The target was a leucine-rich repeat domain-containing protein from unclassified Gammaproteobacteria, possibly one domain of a larger protein: MLENETLDADLQGCINLALRQQNLSNPSEITVLSCANSEIQTLDNIGLLPRLRFLDVSGNQITNITPLEALPELSGINLANNQIAEIGPLFNLPSLTSVLLEGNGAIPCTQLRLLQQKLEHTFSLPNRCSPQR

The starting binder was a nanobody of 118 residues: EVQLVESGGGLVQPGGSLRLSCAASGYTIFTYDMGWYRQAPGKGREFVAAIYVDGDTKYADSVKGRFTISRDNSKNTVYLQMNSLRAEDTAVYYCAATLYGRPDIDYWGQGTQVTVSS

The two are predicted to dock like this:
Amino acid sequence: MLENETLDADLQGCINLALRQQNLSNPSEITVLSCANSEIQTLDNIGLLPRLRFLDVSGNQITNITPLEALPELSGINLANNQIAEIGPLFNLPSLTSVLLEGNGAIPCTQLRLLQQKLEHTFSLPNRCSPQR
Amino acid sequence: EVQLVESGGGLVQPGGSLRLSCAASGYTIFTYDMGWYRQAPGKGREFVAAIYVDGDTKYADSVKGRFTISRDNSKNTVYLQMNSLRAEDTAVYYCAATLYGRPDIDYWGQGTQVTVSS
């Protein structure tokens, strides 16, 4: 019986490169993945990398980050310069300590302020959410 | 291609301060442990300071209390604030990057000269 789980083609390409560069044979061994500027559109099935701790997907075309909830060990993520408008899934990540979200102009500042309360000194509000000077 | 470019070096009197910058291009530093190394004439490269992906830092004993490493991932840049400079701090300072969890340095910068004249 075949499982019908697919990764975004560009995300898969990035994983293949990471396996070669890190001398790993199985995607489940990956703890760090750098996929910046890779034309990635979806994070569907990212949970196939269950030990992922640090993920850089900046400069892509991502809108939905719900798939990140399948990453129990994810500690840091760079989501800068994507097309994200909703960050609710970040509040469900038990290990998250660091996130970059600049360049996602549609995220409500109220959500970003709640995230800052959770992450404190490791998260800076974007300028558009700063108090008036 | 990946590049690390240091800047901010120069000539300074003992007791003075300098701030070094290391700007990365061709990749993002978010998943990299970053460090500063230095090499005086006729000597090997020695560790100065590191800042890890999680924000933890380490310093060589000779610079503790005087140097501060920091990183700004959104600007893709690492800094070394050097206070209370001494003649023995004279060296070429190199930025280095290591992918999280790996033991070997993946990238080196070209270096910036710091000269503390006495």

The site lay mostly across the target's strands, taking in V32 to S34, F54 to D56, G76 to N78 and L100, with the helix residues Q21 and Q22 to one side. The nanobody reached it with all three CDR loops. Numbering runs sequentially along each chain and follows no antibody scheme.

Every structure and binding outcome here is a prediction, with no laboratory measurement behind it. A script chose the edits, and each variant was compared with the parent, the best design up to that point.

## Variant 1: F30->R

The binder's F30, in CDR1, rested against target residues L55, D56, G76, I77, N78 and L100. Replacing it with arginine made predicted binding far weaker, and no reliable bound pose emerged. Arginine might seem a good partner for the target's D56, but much of this patch is nonpolar. A flexible, charged side chain was probably a poor substitute for a flat hydrophobic ring.

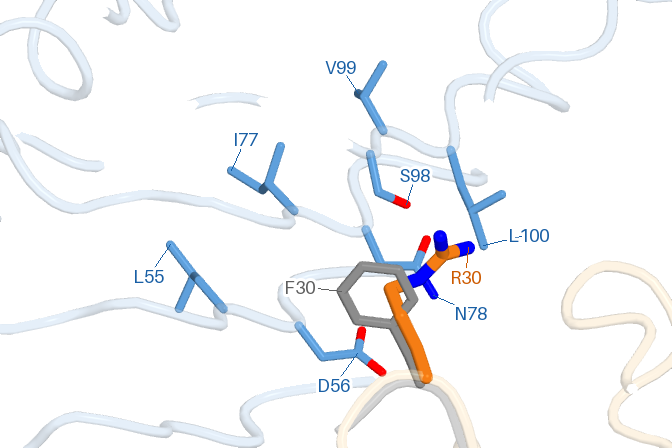
F30->R laid onto the parent's pose near target L55, D56, I77, N78 and L100, with the old side chain gray, the new one orange and target residues blue. Only one of the repeated predictions is pictured each time, with dashes for its possible hydrogen bonds; the text follows the consensus of the predictions, so the two can differ.

## Variant 2: Y100->R

In CDR3, the binder's Y100 lay against the target's V32 and F54. The arginine variant ranked far lower and could not be placed on the target with confidence. Valine and phenylalanine offer a greasy surface with nothing to balance a charge, so the tyrosine ring was likely the better cover for them.

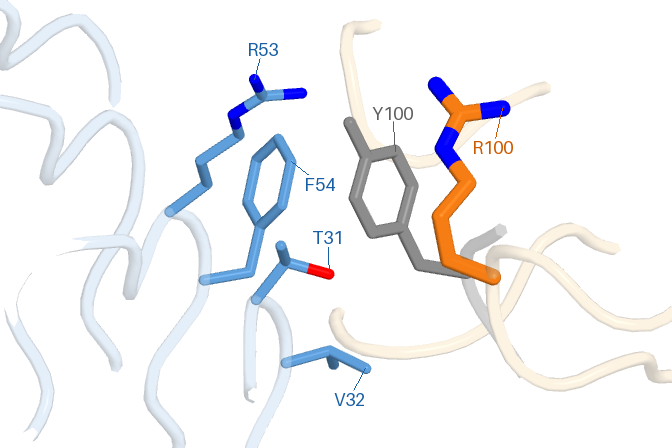
Y100->R laid onto the parent's pose, with target T31, V32, R53 and F54.

## Variant 3: V53->T

This edit swapped a methyl group for a hydroxyl on the binder's V53, a CDR2 residue touching the target's F54. The result was a much poorer predicted binder, with no dependable pose. Threonine has nearly the shape of valine, which points to polarity as the cause. A hydroxyl pressed against an aromatic ring may give up water without finding a good hydrogen bond in return.

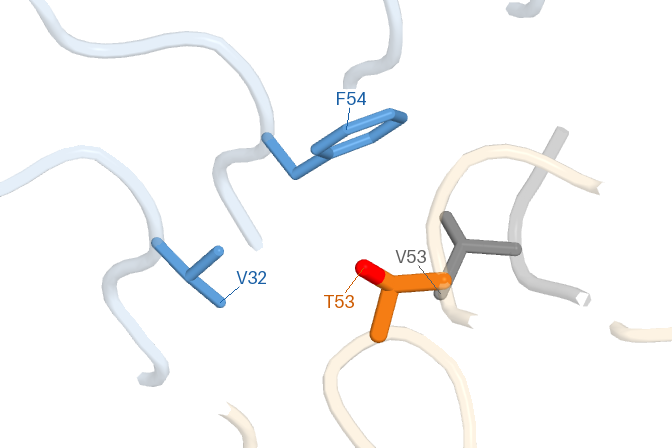
V53->T beside the target's V32 and F54.

## Variant 4: R102->N

The binder's R102, in CDR3, formed a hydrogen bond to the backbone of the target's Q21. With asparagine there, predicted binding was stronger, and this variant became the parent.

N102 only grazed Q21, but contacts shifted elsewhere. The binder's Y27 gained a hydrogen bond to target S34 and contact with A36. The binder's T31 settled against S34 and left target F54, while its L99 drew away from target Q22 and V32. Removing the long arginine may have let the nanobody sit more comfortably across the strands, at the price of one hydrogen bond.

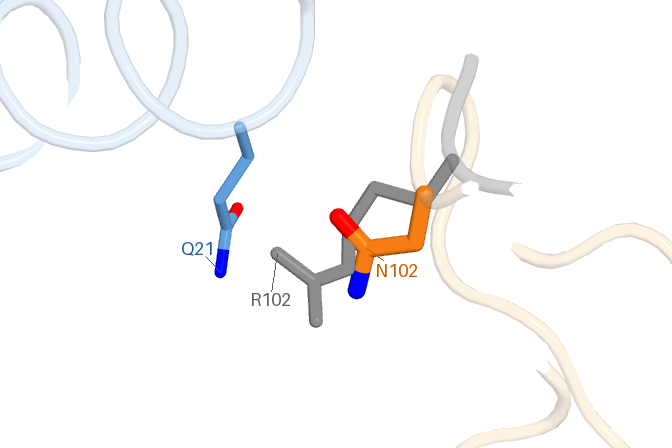
R102->N near the target's Q21, with the old binder laid onto the new pose.

## Variant 5: D54->K and N102->P

Two binder residues changed together: D54 in CDR2, which touched the target's F54, and N102, which brushed the target's Q21. Predicted binding fell sharply, and the complex had no trustworthy pose. Lysine reversed a charge near the target's R53 and may have been repelled, while proline may have bent CDR3 out of shape. Neither edit was tested alone, so the blame could not be assigned.

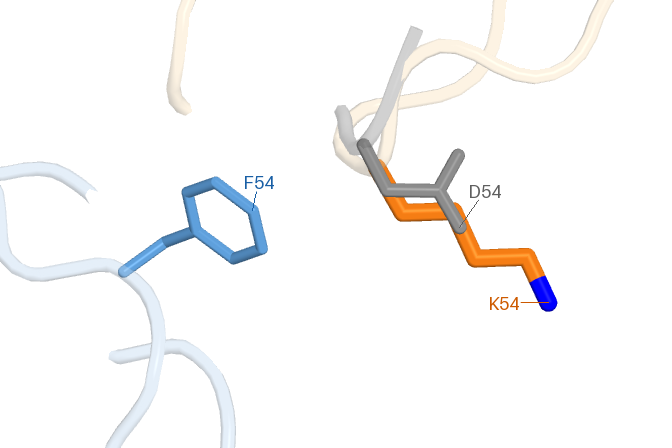
D54->K laid onto the parent's pose, next to the target's F54.

## Variant 6: D54->Y

Here only the binder's D54 changed, putting a tyrosine where the aspartate had met the target's F54. This variant ranked higher and took over as the parent.

The new Y54 lay against target V32, R53 and F54, and made a hydrogen bond to the target's T31. The binder's Y27 also gained a hydrogen bond to the backbone of target A36. Tyrosine plausibly suited this spot because its ring could cover nonpolar surface while its hydroxyl reached a polar neighbor.

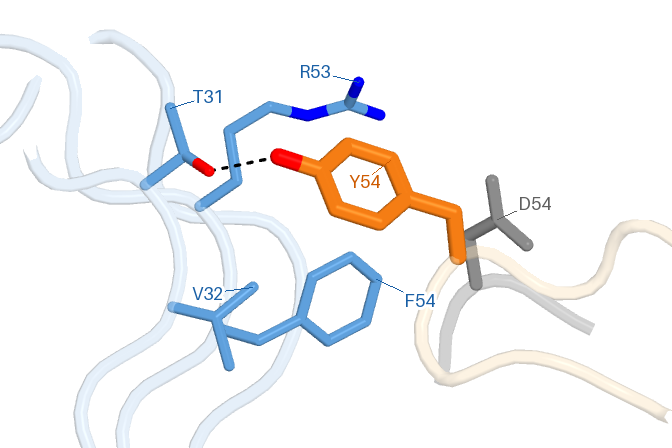
D54->Y among the target's T31, V32, R53 and F54.

## Variant 7: Y27->F and L99->I

In CDR1, the binder's Y27 touched target A36 and N37 and held that hydrogen bond to the A36 backbone. In CDR3, its L99 made only glancing contact with target Q21 and S34. Editing both gave a better predicted binder, and the pair was carried forward.

I99 now sat against the target's S34, whereas F27 kept no consistent contact with the target. The branched isoleucine may have fitted the strand more closely, or phenylalanine may have favored a useful CDR1 shape. The variant did not separate these possibilities, but it showed that the tyrosine's hydrogen bond was dispensable.

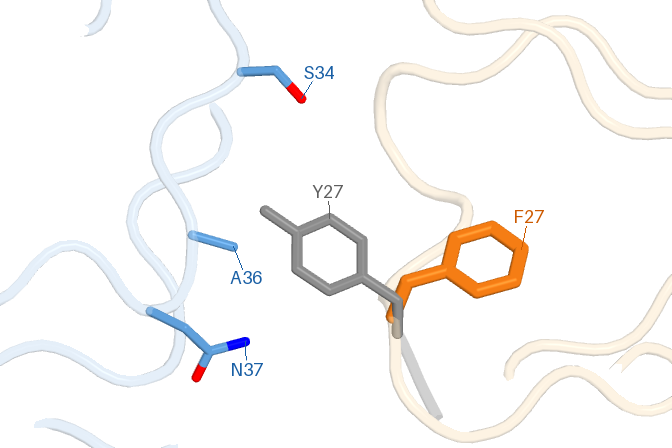
Y27->F with the target's S34, A36 and N37.

## Variant 8: F30->W and G101->S

The binder's F30 now touched the target's F54 along with its earlier partners, and G101 in CDR3 lightly skimmed target Q21 and Q22. With tryptophan and serine in their places, the design ranked far below the parent and yielded no convincing pose. Tryptophan may have been too bulky for the space, or CDR3 may have needed a backbone shape that favors glycine. Either edit, or both, could have been responsible.

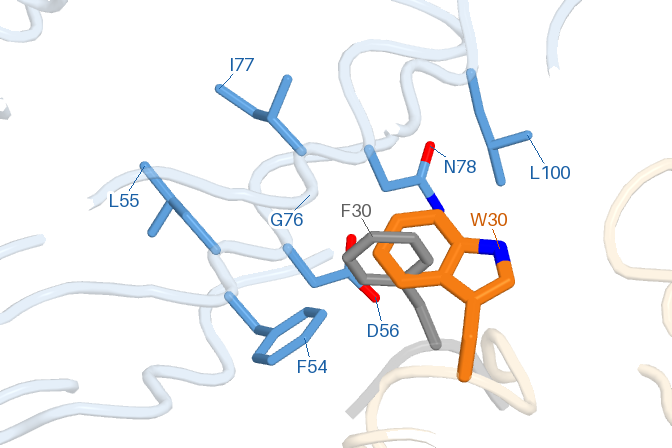
F30->W laid onto the parent's pose, with target F54, L55, D56, G76, I77, N78 and L100.

## Variant 9: Y100->R

This edit returned on the current parent, where the binder's Y100 contacted the target's Q22 and V32. Once again, predicted binding was much weaker.

This time there was a pose to inspect. R100 still touched V32 but no longer rested on Q22, and the binder's T31 lost its packing against target S34. Arginine's nonpolar stem apparently could do only part of the ring's job. Seeing the loss in two backgrounds strengthened the case against arginine here.

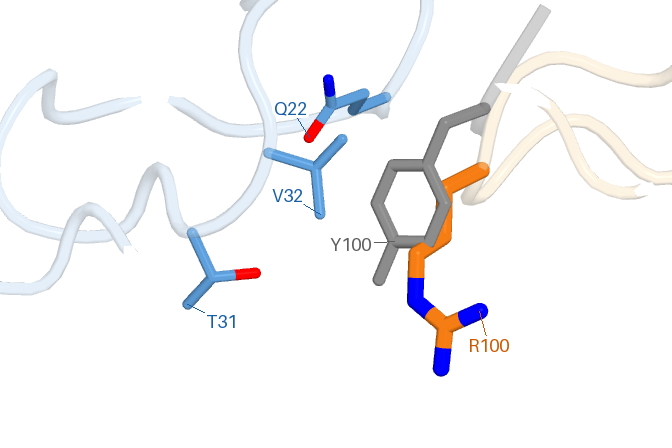
Y100->R alongside the target's Q22, T31 and V32.

## Variant 10: T28->I

The binder's T28, in CDR1, was hydrogen bonded to the target's D56. Isoleucine made for a far poorer predicted binder, whose position on the target was uncertain. It kept threonine's branching but added bulk and removed the hydroxyl, probably leaving the aspartate beside a nonpolar group it could not bond with.

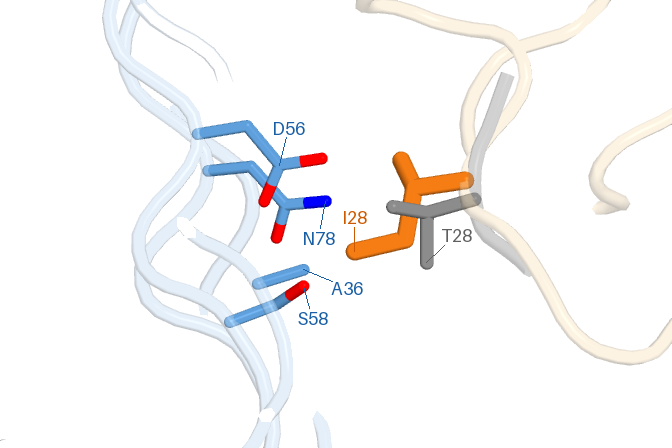
T28->I laid onto the parent's pose, near target A36, D56, S58 and N78.

## Variant 11: Y54->N

The binder's Y54 spanned target V32, R53 and F54 and bonded to the target's T31. Shortening it to asparagine sent the design far down the ranking, with no credible pose. Losing the ring's contacts may have contributed. Yet the similarly sized aspartate had supported a pose in earlier parents, so the contacts did not explain a drop this large.

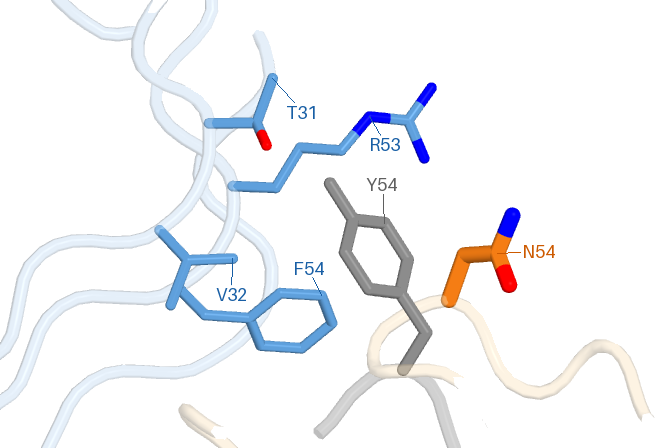
Y54->N with the target's T31, V32, R53 and F54.

## Variant 12: T31->R and Y100->Q

The binder's T31, in CDR1, nestled against target V32 and S34 and formed a hydrogen bond to S34. Its Y100 covered target Q22 and V32. Changing both left predicted binding far weaker and the pose unresolved. Arginine may have crowded a spot that fitted a small threonine, while glutamine removed an aromatic ring from V32. Their separate costs remained unknown.

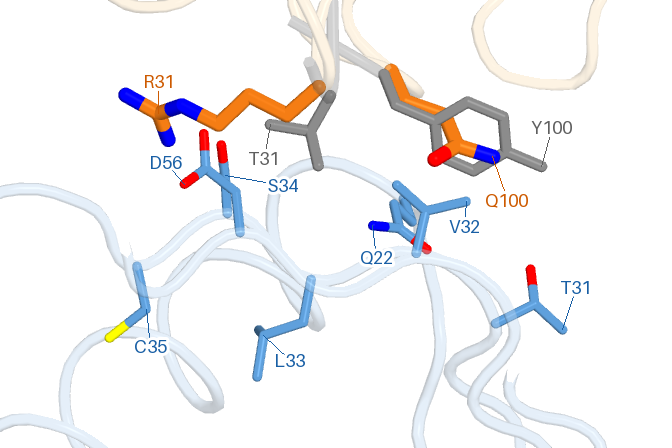
T31->R and Y100->Q laid onto the parent's pose, with target Q22, T31, V32, L33, S34 and D56.

## Variant 13: F30->Y

This edit added a single hydroxyl to the binder's F30, whose ring lay among target F54, L55, D56, G76, I77, N78 and L100. The variant ranked much lower than the parent.

The nanobody adopted a different pose, with Y30 hydrogen bonded to the target's N81. The original patch probably had no room or no partner for a polar tip. That reading also fitted the result with arginine, and suggested that being aromatic was not enough at this position.

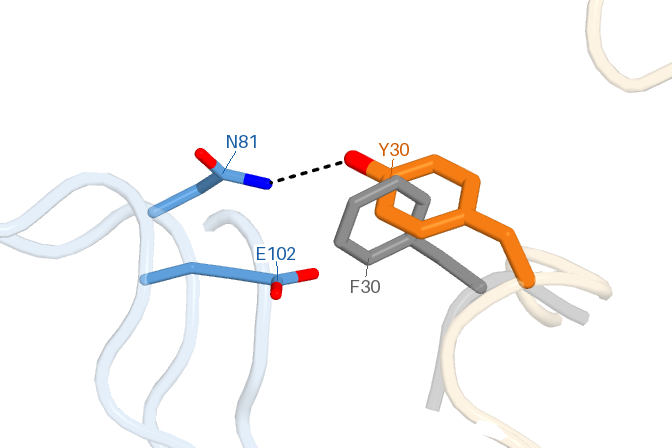
F30->Y with the target's N81 and E102, the old binder laid onto the new pose.

## Variant 14: N102->G

The binder's N102 made only faint contact with the target's Q21. Removing its side chain left predicted binding essentially unchanged, and the parent was kept. G102 brushed Q21 just as lightly. This suggested that the earlier gain from R102->N owed more to losing arginine than to anything asparagine supplied.

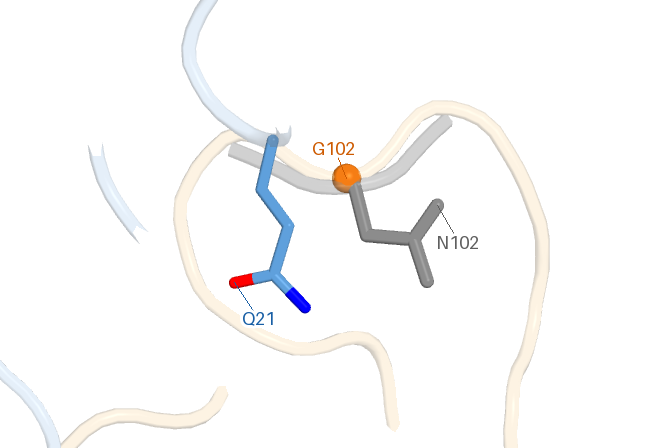
N102->G next to the target's Q21.

## Variant 15: Y54->D and I99->L

These edits restored two of the binder's starting residues. Y54 had been touching target V32, R53 and F54 and bonding to target T31, while I99 rested on target S34. The variant ranked about level with the parent, which stayed in place.

D54 retained only the contact with target F54, and L99 again just skimmed target Q21 and S34. The contacts did not explain why giving up so much cost so little. Y54 and I99 were evidently not required as a pair, which hinted that the retained F27 had contributed to the gain in variant 7.

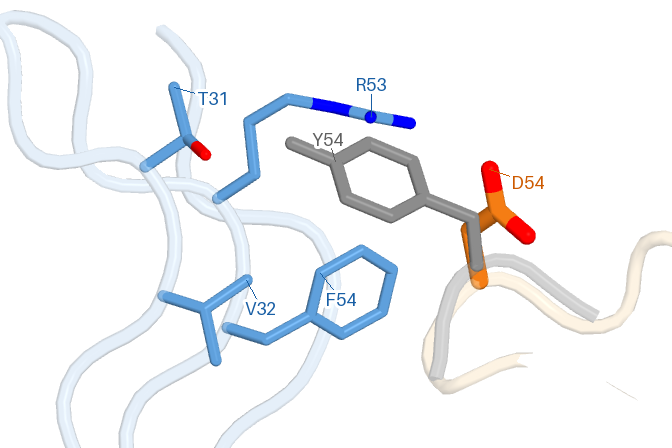
Y54->D near the target's T31, V32, R53 and F54.

## The best design

Variant 7 was the best overall, carrying Y27->F, D54->Y, L99->I and R102->N. It was a far better predicted binder than the starting nanobody, and its interface was modelled with confidence.

Its sequence was: EVQLVESGGGLVQPGGSLRLSCAASGFTIFTYDMGWYRQAPGKGREFVAAIYVYGDTKYADSVKGRFTISRDNSKNTVYLQMNSLRAEDTAVYYCAATIYGNPDIDYWGQGTQVTVSS

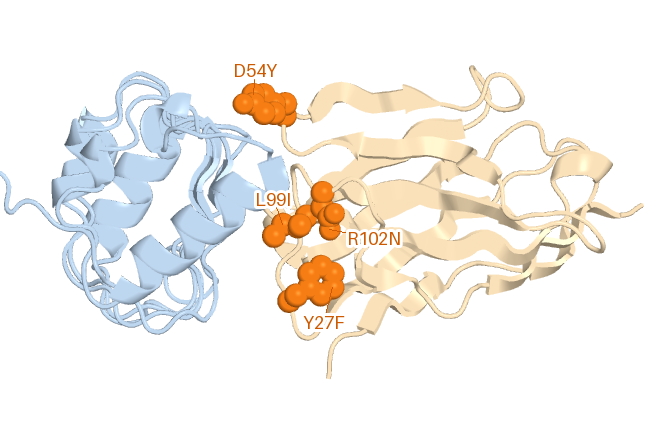
The whole final complex, with the target pale blue, the binder pale orange and the side chains that differ from the start as orange spheres.

## What this target wants

The predictions favored an interface built on residues the nanobody had from the start. Binder position 30 needed phenylalanine on the target patch around L55, I77 and L100, and even one extra hydroxyl was costly. Position 28 favored threonine's hydrogen bond to target D56. Position 53 favored nonpolar valine against target V32 and F54, and position 100 favored a tyrosine ring over target Q22 and V32. The binder's T31 fitted and bonded to target S34, though it was never edited alone.

There was more freedom elsewhere. Binder position 102 did better with asparagine or glycine than with arginine. Position 54 gained from tyrosine and tolerated aspartate, at least alongside L99, but not asparagine. Position 99 accommodated isoleucine or leucine, and position 27 needed no hydroxyl.

The predictions argued against arginine at binder positions 30 and 100, added polarity at 30 and 53, and a nonpolar replacement at 28. They favored matching each side chain to the surface beneath it over simply collecting more contacts.